# Side-chain changes in a minibinder against an archaeal DUF3368 protein

A lone tryptophan, set in a loop beside helices rich in lysine, marked the binding site on the target, an archaeal DUF3368 domain-containing protein. Every structure and effect on binding described here came from a structure prediction model and is a presumably sensible estimate, not a measurement.

Target sequence: MKIVKDAMILINLAKITILELSCNYFKNVIIPEEVFNETVIAGKKKGKEDALLIEKLIKNEKIQVKKIKDKNLLNMAHEFNIHGGEAESFVLYKQEKADLLISDDYNLRKKEDLIGVKIIGSLAVLLKLKQNKIIDKMKFISSIDKMREIGWFSNAVLDKLLIEGEKND

Starting binder: MSRRRNELWAEKAFSRLFKIFLGRASAVYDIAREEARAVRRIPDPEVRRIRLEILREILRDLFEPRV

Predicted structure:
């Protein structure tokens, strides 16, 4: 199984302390050079701790950085109003025949059928780690609490996630 | 009481749309439209208004990031 992750998902999974576990679980994680630039290069200049974690995962071959080769696919992404690291993630997905893109990008997730990309977000990743017993109940709850602090999702959404993860305890 | 029935309906709608969102977010809008069409056939205009508003809130909660 080959997995593309975008810049925001790398940062968000790091902030809720499941990035490395996610990379171990999904295996064969690839990112385009633009996502590397947006997370590691830019993040290190800003002194961000998550940039150092992402860099470590690249050095340990848990995440592989790949070059974009297909300019026609990049132009197609632009026609779909997809830009920057998201455009390169779309191209990399197609170029490497990936099985999944992990992204919380609203613009991408709405278009997944149109652009032919299977997408899941951080909520699904966290739930999968809990359901497959990669993390325990305490880790699951603490990761949700970090999501509440970030404020990326409403408490109503996070309460649903909590309920879904506790069904198989 | 219609308030409690609307709350139960909201819980069921949210649970359904949330599960779809986890797996195939692009399908959520299509399913929500089907729910809205069914709601529009409800005779009570206050129930229609409340349930359509609930659907909009669910879609906002799922797709619009908080700061």
């Amino acid at each position: 199984m080959k997995i593309v992750k975008d810049a925001m998902i790398l940062i968000n999974l790091a902030k809720i302390t499941i990035l490395e576990l996610s990379c171990n679980y999904f295996k064969n994680v690839i990112i385009p050079e633009e996502v590397f630039n947006e997370t590691v290069i830019a993040g290190k200049k800003k002194g961000k701790e998550d940039a150092l974690l992402i860099e470590k995962l690249i050095k340990n071959e848990k995440i592989q950085v790949k070059k974009i080769k297909d300019k026609n696919l990049l132009n197609m992404a632009h026609e779909f109003n997809i830009h920057g690291g998201e455009a390169e993630s779309f191209v990399l997905y197609k170029q490497e025949k990936a099985d999944l893109l992990i992204s919380d990008d609203y613009n991408l997730r709405k278009k997944e059928d149109l652009i032919g990309v299977k997408i899941i977000g951080s909520l699904a990743v966290l739930l999968k780690l809990k359901q497959n017993k990669i993390i325990d109940k305490m880790k699951f709850i603490s990761s949700i609490d970090k999501m509440r602090e970030i404020g990326w999702f409403s408490n109503a959404v996070l309460d649903k996630l909590l309920i879904e993860g506790e069904k198989n305890d | 009481m219609s308030r409690r029935r609307n709350e139960l309906w909201a819980e069921k709608a949210f649970s359904r749309l949330f599960k779809i969102f986890l797996g195939r977010a692009s399908a959520v809008y299509d399913i929500a439209r089907e729910e809205a069409r069914a709601v529009r056939r409800i005779p009570d205009p206050e129930v229609r208004r409340i349930r359509l508003e609930i659907l909009r809130e669910i879609l906002r909660d799922l797709f619009e990031p908080r700061v």

The binder had 67 residues in three helices and their adjoining loops, so all residues numbered above 100 belong to the target. Each candidate was made from, and compared with, the best design at that point, called the template.

## Candidate 1: Leu22His, Tyr29Leu, Phe63Leu, Val67Pro

Leu22 in helix 1 rested on target Leu123 and Ala124, Tyr29 and Phe63 lay against Lys110, and Val67 grazed Ile150 and Gly151. Predicted binding was reduced. The binder shifted: His22 met Leu127 and hydrogen-bonded to Glu164, Leu63 moved to Tyr106, and Glu11 lost its salt bridge to Lys160. Polar histidine probably suited the nonpolar patch less well than leucine.

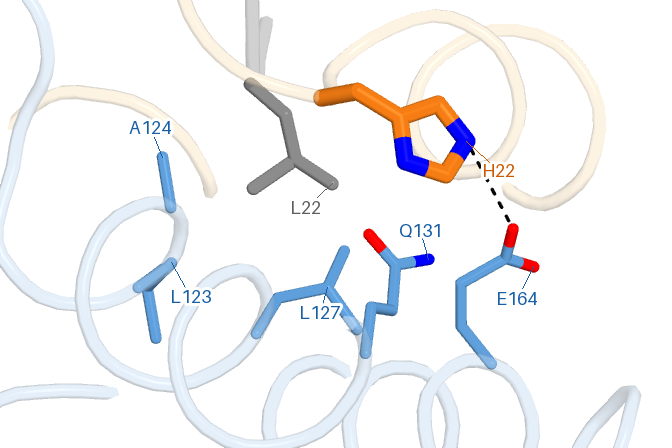
Leu22His near target Leu123, Ala124, Leu127 and Glu164, with the old side chain gray, the new one orange and target residues blue. Only one of the repeated predictions is pictured each time, with dashes for its possible hydrogen bonds; the description keeps to bonds found in a majority of the models.

## Candidate 2: Phe18Asn, Phe21Met, Arg24Lys, Arg66Met

Phe18 covered target Val157, Lys160, Leu161 and Glu164, and Phe21 touched Leu123. Arg24 paired with Asp113, while Arg66 followed the Trp152 loop. The calculation strongly disfavored this set and gave no reliable binding geometry. Small, polar asparagine may have left the hydrophobic surface beneath Phe18 uncovered.

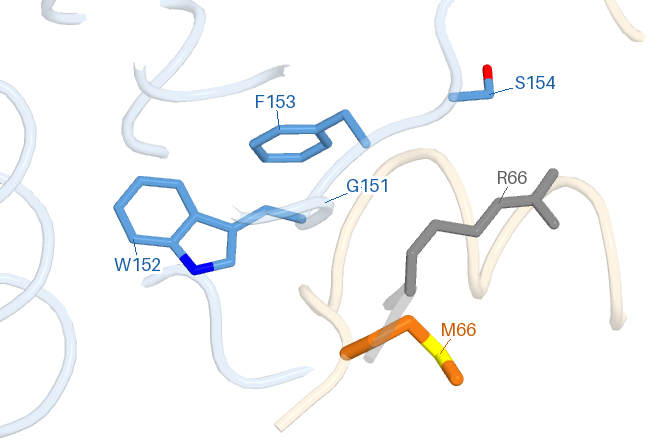
Arg66Met beside target Gly151, Trp152, Phe153 and Ser154.

## Candidate 3: Phe18Ile, Tyr29Trp, Phe63Trp, Pro65Val

These changes replaced the ring over target Val157 and Leu161, both rings on Lys110, and a proline that brushed Trp152. The candidate ranked far lower and could not be placed with confidence. Branched isoleucine may have fitted helix 1 poorly, or the tryptophans may have crowded Lys110.

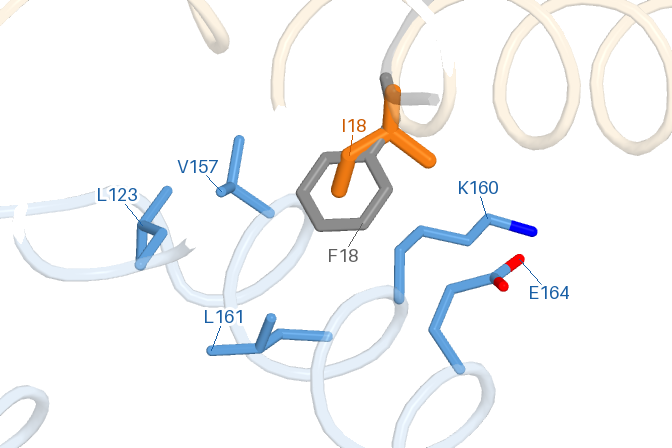
Phe18Ile among target Leu123, Val157, Lys160, Leu161 and Glu164.

## Candidate 4: Ser15Gly, Phe21Tyr, Arg24Asn, Ser26Gln

Ser15 hydrogen-bonded to target Lys160, and Phe21 touched Leu123 and made a backbone hydrogen bond with Arg109. Arg24 and Ser26 both engaged Asp113. Predicted binding was improved, and this became the template.

Tyr21 lay along Arg109 with an added hydrogen bond, and Asn24 hydrogen-bonded to Asp113 in place of the salt bridge. Gln26 bonded to the backbone of Arg109, Glu112, Asp113 and Leu114, Gly23 gained a backbone bond with Lys118, and Gly15 scarcely reached Lys160. Glutamine's longer reach plausibly suited the exposed backbone, although no change was tested alone.

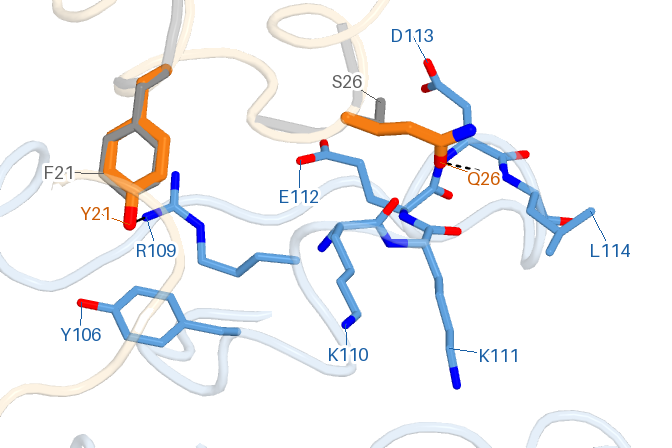
Ser26Gln and Phe21Tyr with target Tyr106 and Arg109 through Leu114.

## Candidate 5: Phe14Glu, Phe63Tyr, Pro65Tyr, Arg66Phe

Phe14 in helix 1 sat on target Ala156, Val157 and Lys160. Phe63 met Lys110, and the tail residues Pro65 and Arg66 touched Trp152. The combination was predicted to be very harmful, and no credible complex emerged. Placing a carboxylate against alanine and valine was a likely cost.

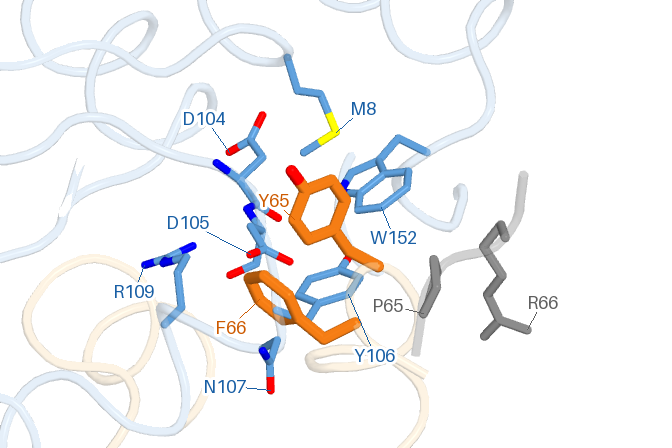
Arg66Phe and Pro65Tyr, overlaid on the template's pose, near target Tyr106, Arg109 and Trp152.

## Candidate 6: Glu11Tyr, Phe14Gln, Asp61Thr, Arg66Met

Glu11 formed a salt bridge with target Lys160, next to Phe14 on Ala156 and Val157. Asp61 in helix 3 hydrogen-bonded to Ser154, and Arg66 lined the Trp152 loop. Predicted binding was greatly reduced, with the binder's position left uncertain. Removing both an acid and a ring around Lys160 may have loosened helix 1.

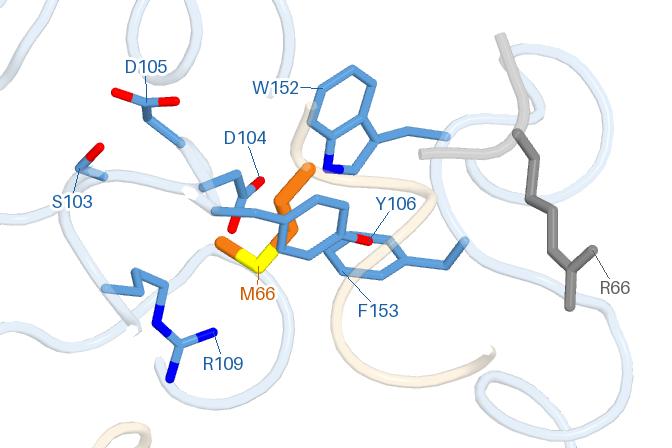
Arg66Met, overlaid on the template's pose, near target Tyr106, Trp152 and Phe153.

## Candidate 7: Leu22Ala, Asp61Gln, Glu64Arg, Val67Ala

Leu22 contacted target Leu123 and Ala124, Asp61 bonded to Ser154, Glu64 skimmed Tyr106, and Val67 touched Gly151 and Trp152. This candidate ranked much lower and lacked a dependable orientation. Alanine was perhaps too short to cover the patch under Leu22.

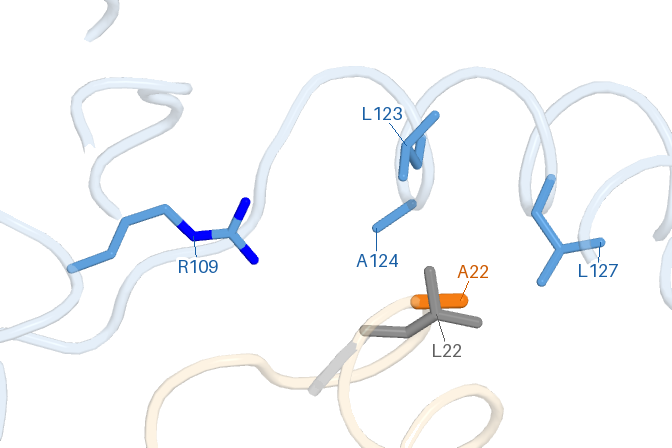
Leu22Ala facing target Arg109, Leu123, Ala124 and Leu127.

## Candidate 8: Phe14Leu, Phe18Leu, Gln26Ser, Val67Arg

The two phenylalanines shared target Val157 and Lys160, Gln26 held the backbone from Glu112 to Leu114, and Val67 met Gly151 and Trp152. The changes were heavily disfavored by the calculation. Leu14 kept the same partners, but Leu18 retained only Lys160. Ser26 hydrogen-bonded only to Asp113, and Arg67 touched Trp152. Thinner packing and lost backbone bonds probably both contributed.

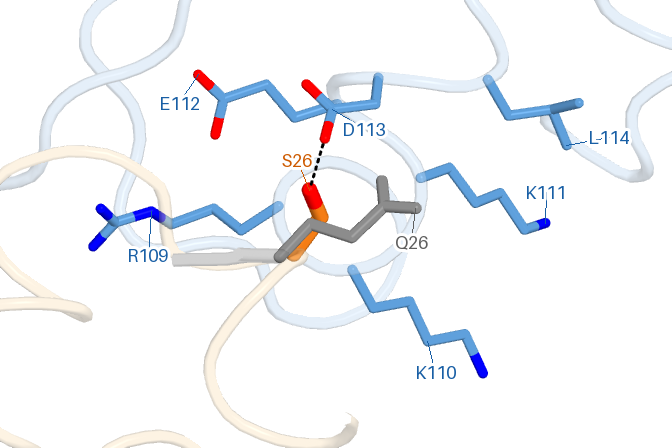
Gln26Ser beside target Arg109 through Leu114.

## Candidate 9: Phe18Leu, Ala25Gly, Gln26Ser, Val67Arg

Phe18 bridged target Leu123 and the Lys160 helix. Ala25 leaned on Arg109, Gln26 bonded to the nearby backbone, and Val67 touched the Trp152 loop. The set was predicted to be harmful. Leu18 again reached only Lys160, Gly25 left Arg109, Ser26 lacked the bonds to Glu112 and Leu114, and Arg67 found no stable partner. Leucine seemed unable to span the surface that the ring had covered.

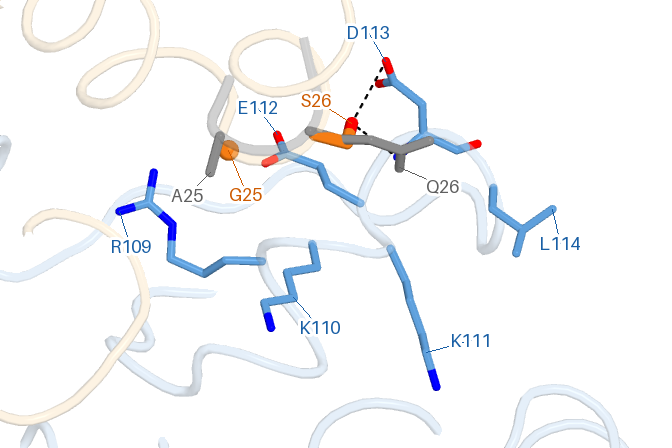
Gln26Ser and Ala25Gly along target Arg109 through Leu114.

## Candidate 10: Glu11Lys, Gln26Val, Asp61Glu, Leu62Ile

Glu11 paired with target Lys160, Gln26 bonded to the backbone around Asp113, Asp61 engaged Ser154, and Leu62 lightly touched Tyr106 and Val157. Predicted binding was sharply reduced, and no trustworthy arrangement was found. Lys11 would be expected to repel Lys160, and valine has no side-chain group for hydrogen bonding.

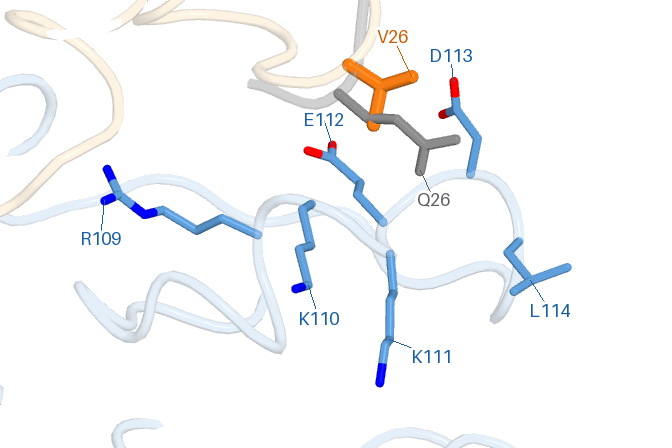
Gln26Val opposite target Arg109 through Leu114.

## Candidate 11: Phe14Ile, Leu22Asp, Ala25Pro, Gln26Ser

Phe14 and Leu22 covered nonpolar patches at target Val157 and Leu123, while Ala25 and Gln26 began helix 2 against Arg109. The candidate ranked far below the template, without a convincing placement. Aspartate on a hydrophobic patch was a plausible cause, as was proline, which removes a backbone hydrogen-bond donor.

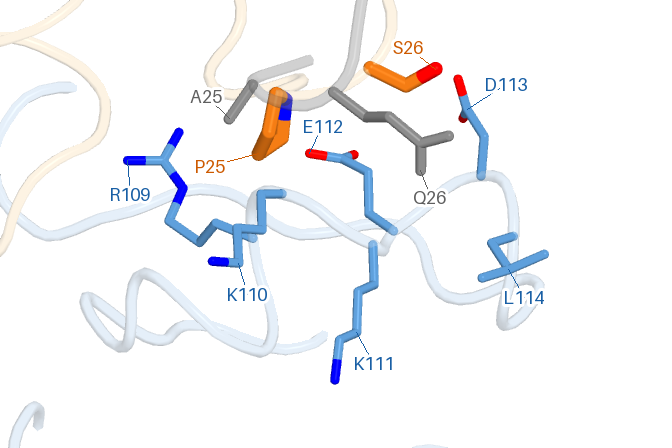
Gln26Ser and Ala25Pro, overlaid on the template's pose, with target Arg109 through Leu114.

## Candidate 12: Glu11Asp, Leu22Val, Leu62Pro, Arg66Val

Glu11 engaged target Lys160, Leu22 lay on Leu123 and Ala124, Leu62 grazed Tyr106 and Val157, and Arg66 ran along Trp152 to Ser154. The calculation strongly disfavored the result and left the interface unresolved. Proline may have disturbed helix 3, and valine may have fallen short of Leu123.

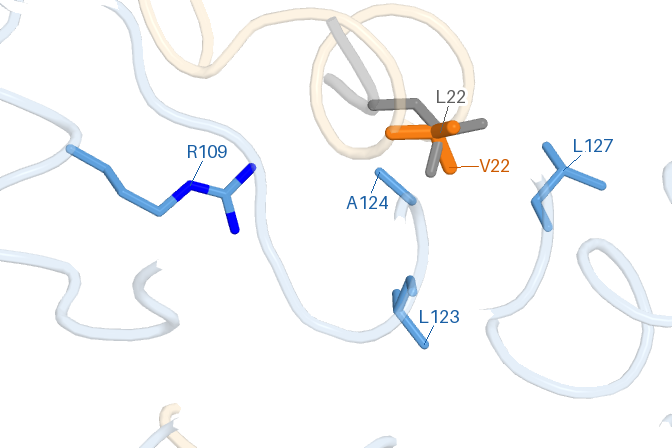
Leu22Val near target Arg109, Leu123, Ala124 and Leu127.

## Candidate 13: Glu11Asp, Asn24Met, Asp61His, Phe63Leu

Glu11, Asn24 and Asp61 made polar contacts with target Lys160, Asp113 and Ser154, respectively, and Phe63 rested on Lys110. Together the changes were predicted to be very harmful. No reliable complex was obtained, but the loss of small hydrogen-bonding side chains at positions 24 and 61 offered one possible explanation.

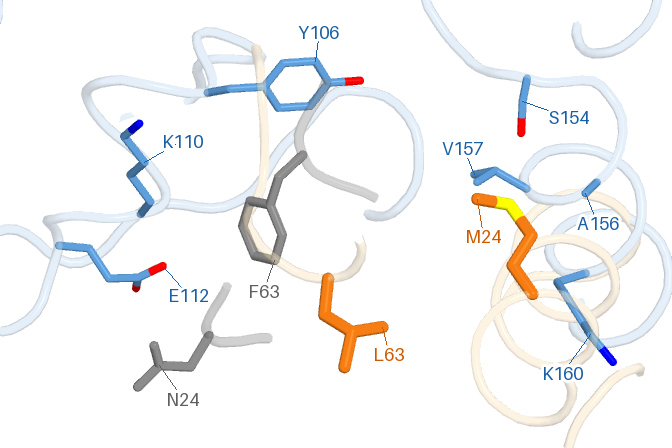
Phe63Leu and Asn24Met, overlaid on the template's pose, with target Tyr106, Lys110, Glu112 and Ser154.

## Candidate 14: Gly15Gln, Phe63Met, Glu64Met, Arg66Lys

Gly15 and Glu64 made only glancing contact with target Lys160 and Tyr106. Phe63 touched Lys110, and Arg66 shared a backbone hydrogen bond with Trp152. Predicted binding was essentially unchanged, and the template was kept. Gln15 lay against Lys160 and hydrogen-bonded to Glu164, Met63 met Tyr106, and Lys66 kept only packing against Trp152. Gains on helix 1 may have offset losses in the tail, or neither mattered much.

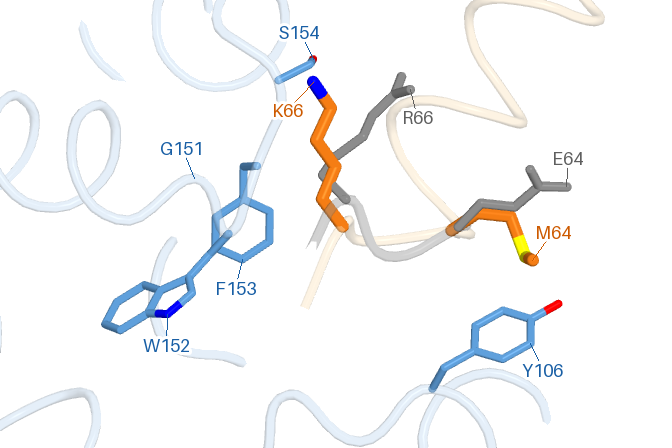
Arg66Lys and Glu64Met near target Tyr106 and Gly151 through Ser154.

## Candidate 15: Phe14Leu, Gly15Ser, Gln26Ser, Val67Arg

Phe14 covered target Ala156, Val157 and Lys160, with Gly15 alongside. Gln26 held the backbone around Asp113, and Val67 met Gly151 and Trp152. This candidate ranked lower. Ser15 regained its bond to Lys160, but Leu14 lost Val157, Ser26 lost the backbone bonds to Glu112 and Leu114, and Arg67 merely brushed Ile150. These losses presumably outweighed the restored bond.

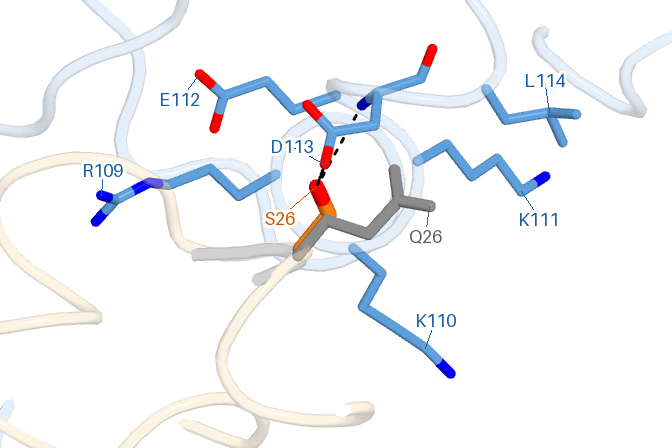
Gln26Ser with the target segment from Arg109 to Leu114.

## Candidate 16: Arg3Glu, Glu11Asp, Ala25Gly, Tyr29Phe

Arg3 had no lasting target contact, Glu11 paired with Lys160, Ala25 leaned on Arg109, and Tyr29 skimmed Lys110. The calculation favored this set, and it was carried forward as the template.

Asp11 preserved the salt bridge, and Phe29 settled against Lys110. Gly25 kept its backbone bond with Glu112 but left Arg109, Glu3 had no steady partner, and Arg66 lost its hold on Trp152. The contacts did not clearly explain the gain. Closer packing on Lys110 or a more negative binder facing a lysine-rich site may have helped.

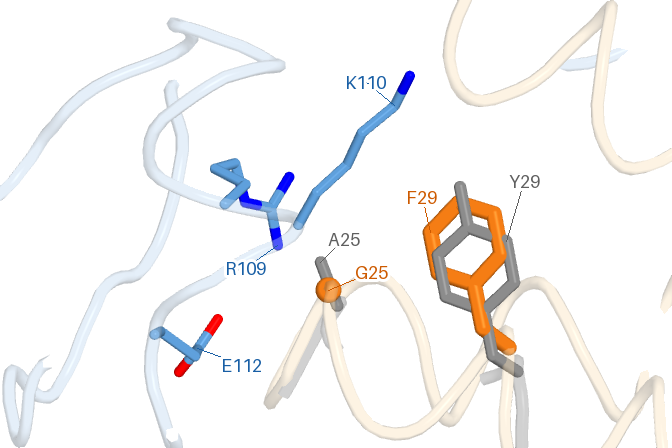
Ala25Gly and Tyr29Phe beside target Arg109, Lys110 and Glu112.

## Candidate 17: Phe14Tyr, Leu22Lys, Gly23Gln, Pro65Val

Phe14 and Leu22 occupied the patches at target Val157 and Leu123. Gly23 ended helix 1 with a backbone bond to Lys118, and Pro65 touched Tyr106 and Trp152. Predicted binding was severely reduced, and the docking was uncertain. Lysine probably suited the nonpolar patch poorly, and the turn may have needed glycine's flexibility.

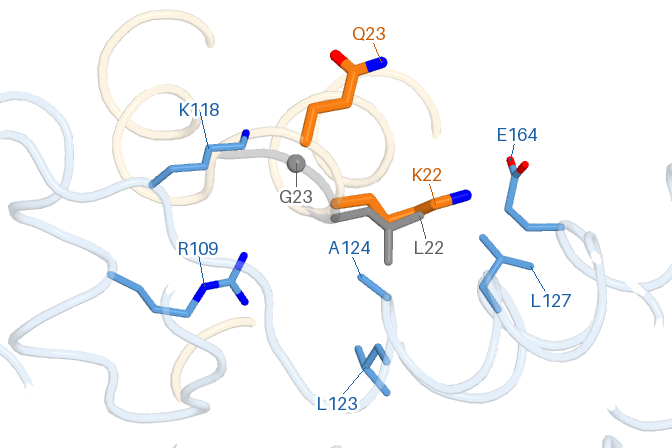
Leu22Lys and Gly23Gln, overlaid on the template's pose, near target Lys118, Leu123 and Ala124.

## Candidate 18: Phe18Leu, Lys19Arg, Gln26Ser, Val67Arg

Phe18 spanned target Leu123 and the Lys160 helix, while Lys19 touched Glu164 near the like-charged Lys167. Gln26 bonded to the backbone around Asp113, and Val67 met Gly151 and Trp152. The changes were predicted to be harmful. Arg19 gained a salt bridge to Glu164, but Leu18 kept only Lys160, Ser26 lost Glu112 and Leu114, and Arg67 lost Trp152. The new ion pair apparently could not compensate.

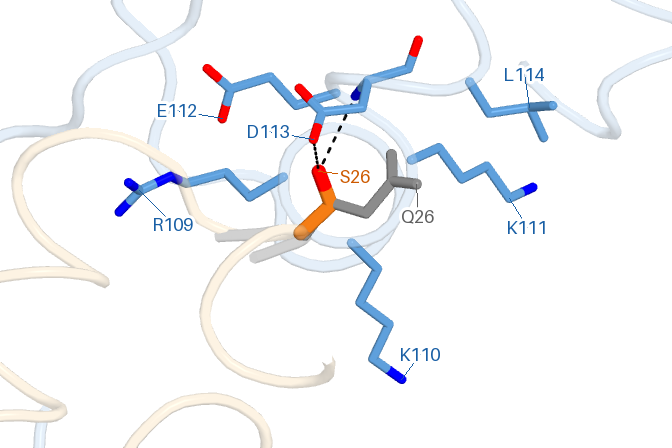
Gln26Ser facing target Arg109 through Leu114.

## Candidate 19: Asp11Gly, Phe18Met, Gly25Gln, Arg66Ile

Asp11 and Phe18 both engaged target Lys160, Gly25 made a backbone bond with Glu112, and Arg66 touched Ser154. The candidate ranked much lower, with no well-defined binding mode. Losing the salt bridge and the ring together may have unseated helix 1.

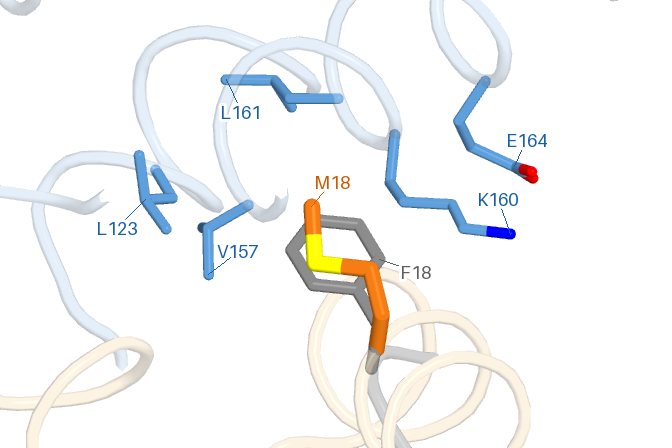
Phe18Met among target Leu123, Val157, Lys160, Leu161 and Glu164.

## The final design and what the predictions favored

Candidate 16 was the best design, ranking far higher than the start, with a confidently predicted interface. It carried Arg3Glu, Glu11Asp, Ser15Gly, Phe21Tyr, Arg24Asn, Ala25Gly, Ser26Gln and Tyr29Phe.

Final binder: MSERRNELWADKAFGRLFKIYLGNGQAVFDIAREEARAVRRIPDPEVRRIRLEILREILRDLFEPRV

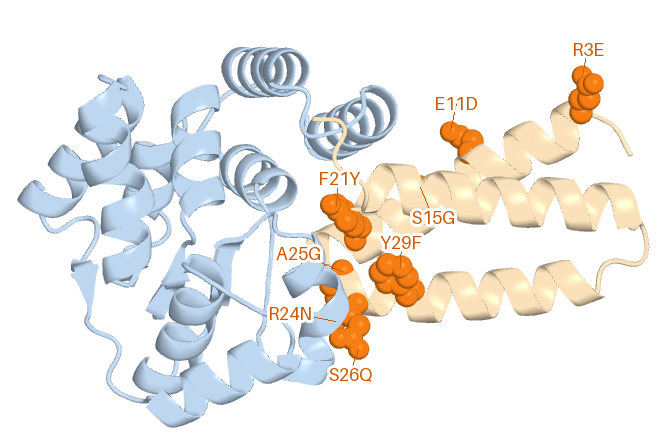
The final complex, with the target pale blue, the binder pale orange and side chains that differ from the start as orange spheres.

Because changes always came in groups, preferences at single positions remained inferences. On binder helix 1, the predictions favored phenylalanines at 14 and 18 over target Val157 and its neighbors, leucine at 22 on Leu123 and Ala124, and either acid at 11 opposite Lys160. Around the following turn, they favored Tyr21 on Arg109, glycine at 23, Asn24 at Asp113, Gln26 reaching the backbone from Glu112 to Leu114, and Phe29 on Lys110. Near the tail, the higher-ranked designs kept Asp61 by Ser154, a basic residue at 66 and Val67 on the Trp152 loop. Positions 15, 63 and 64 appeared more tolerant.

The predictions disfavored sets that put smaller or polar side chains at 14, 18 or 22, removed the negative charge at 11, shortened Gln26, or introduced proline into a helix.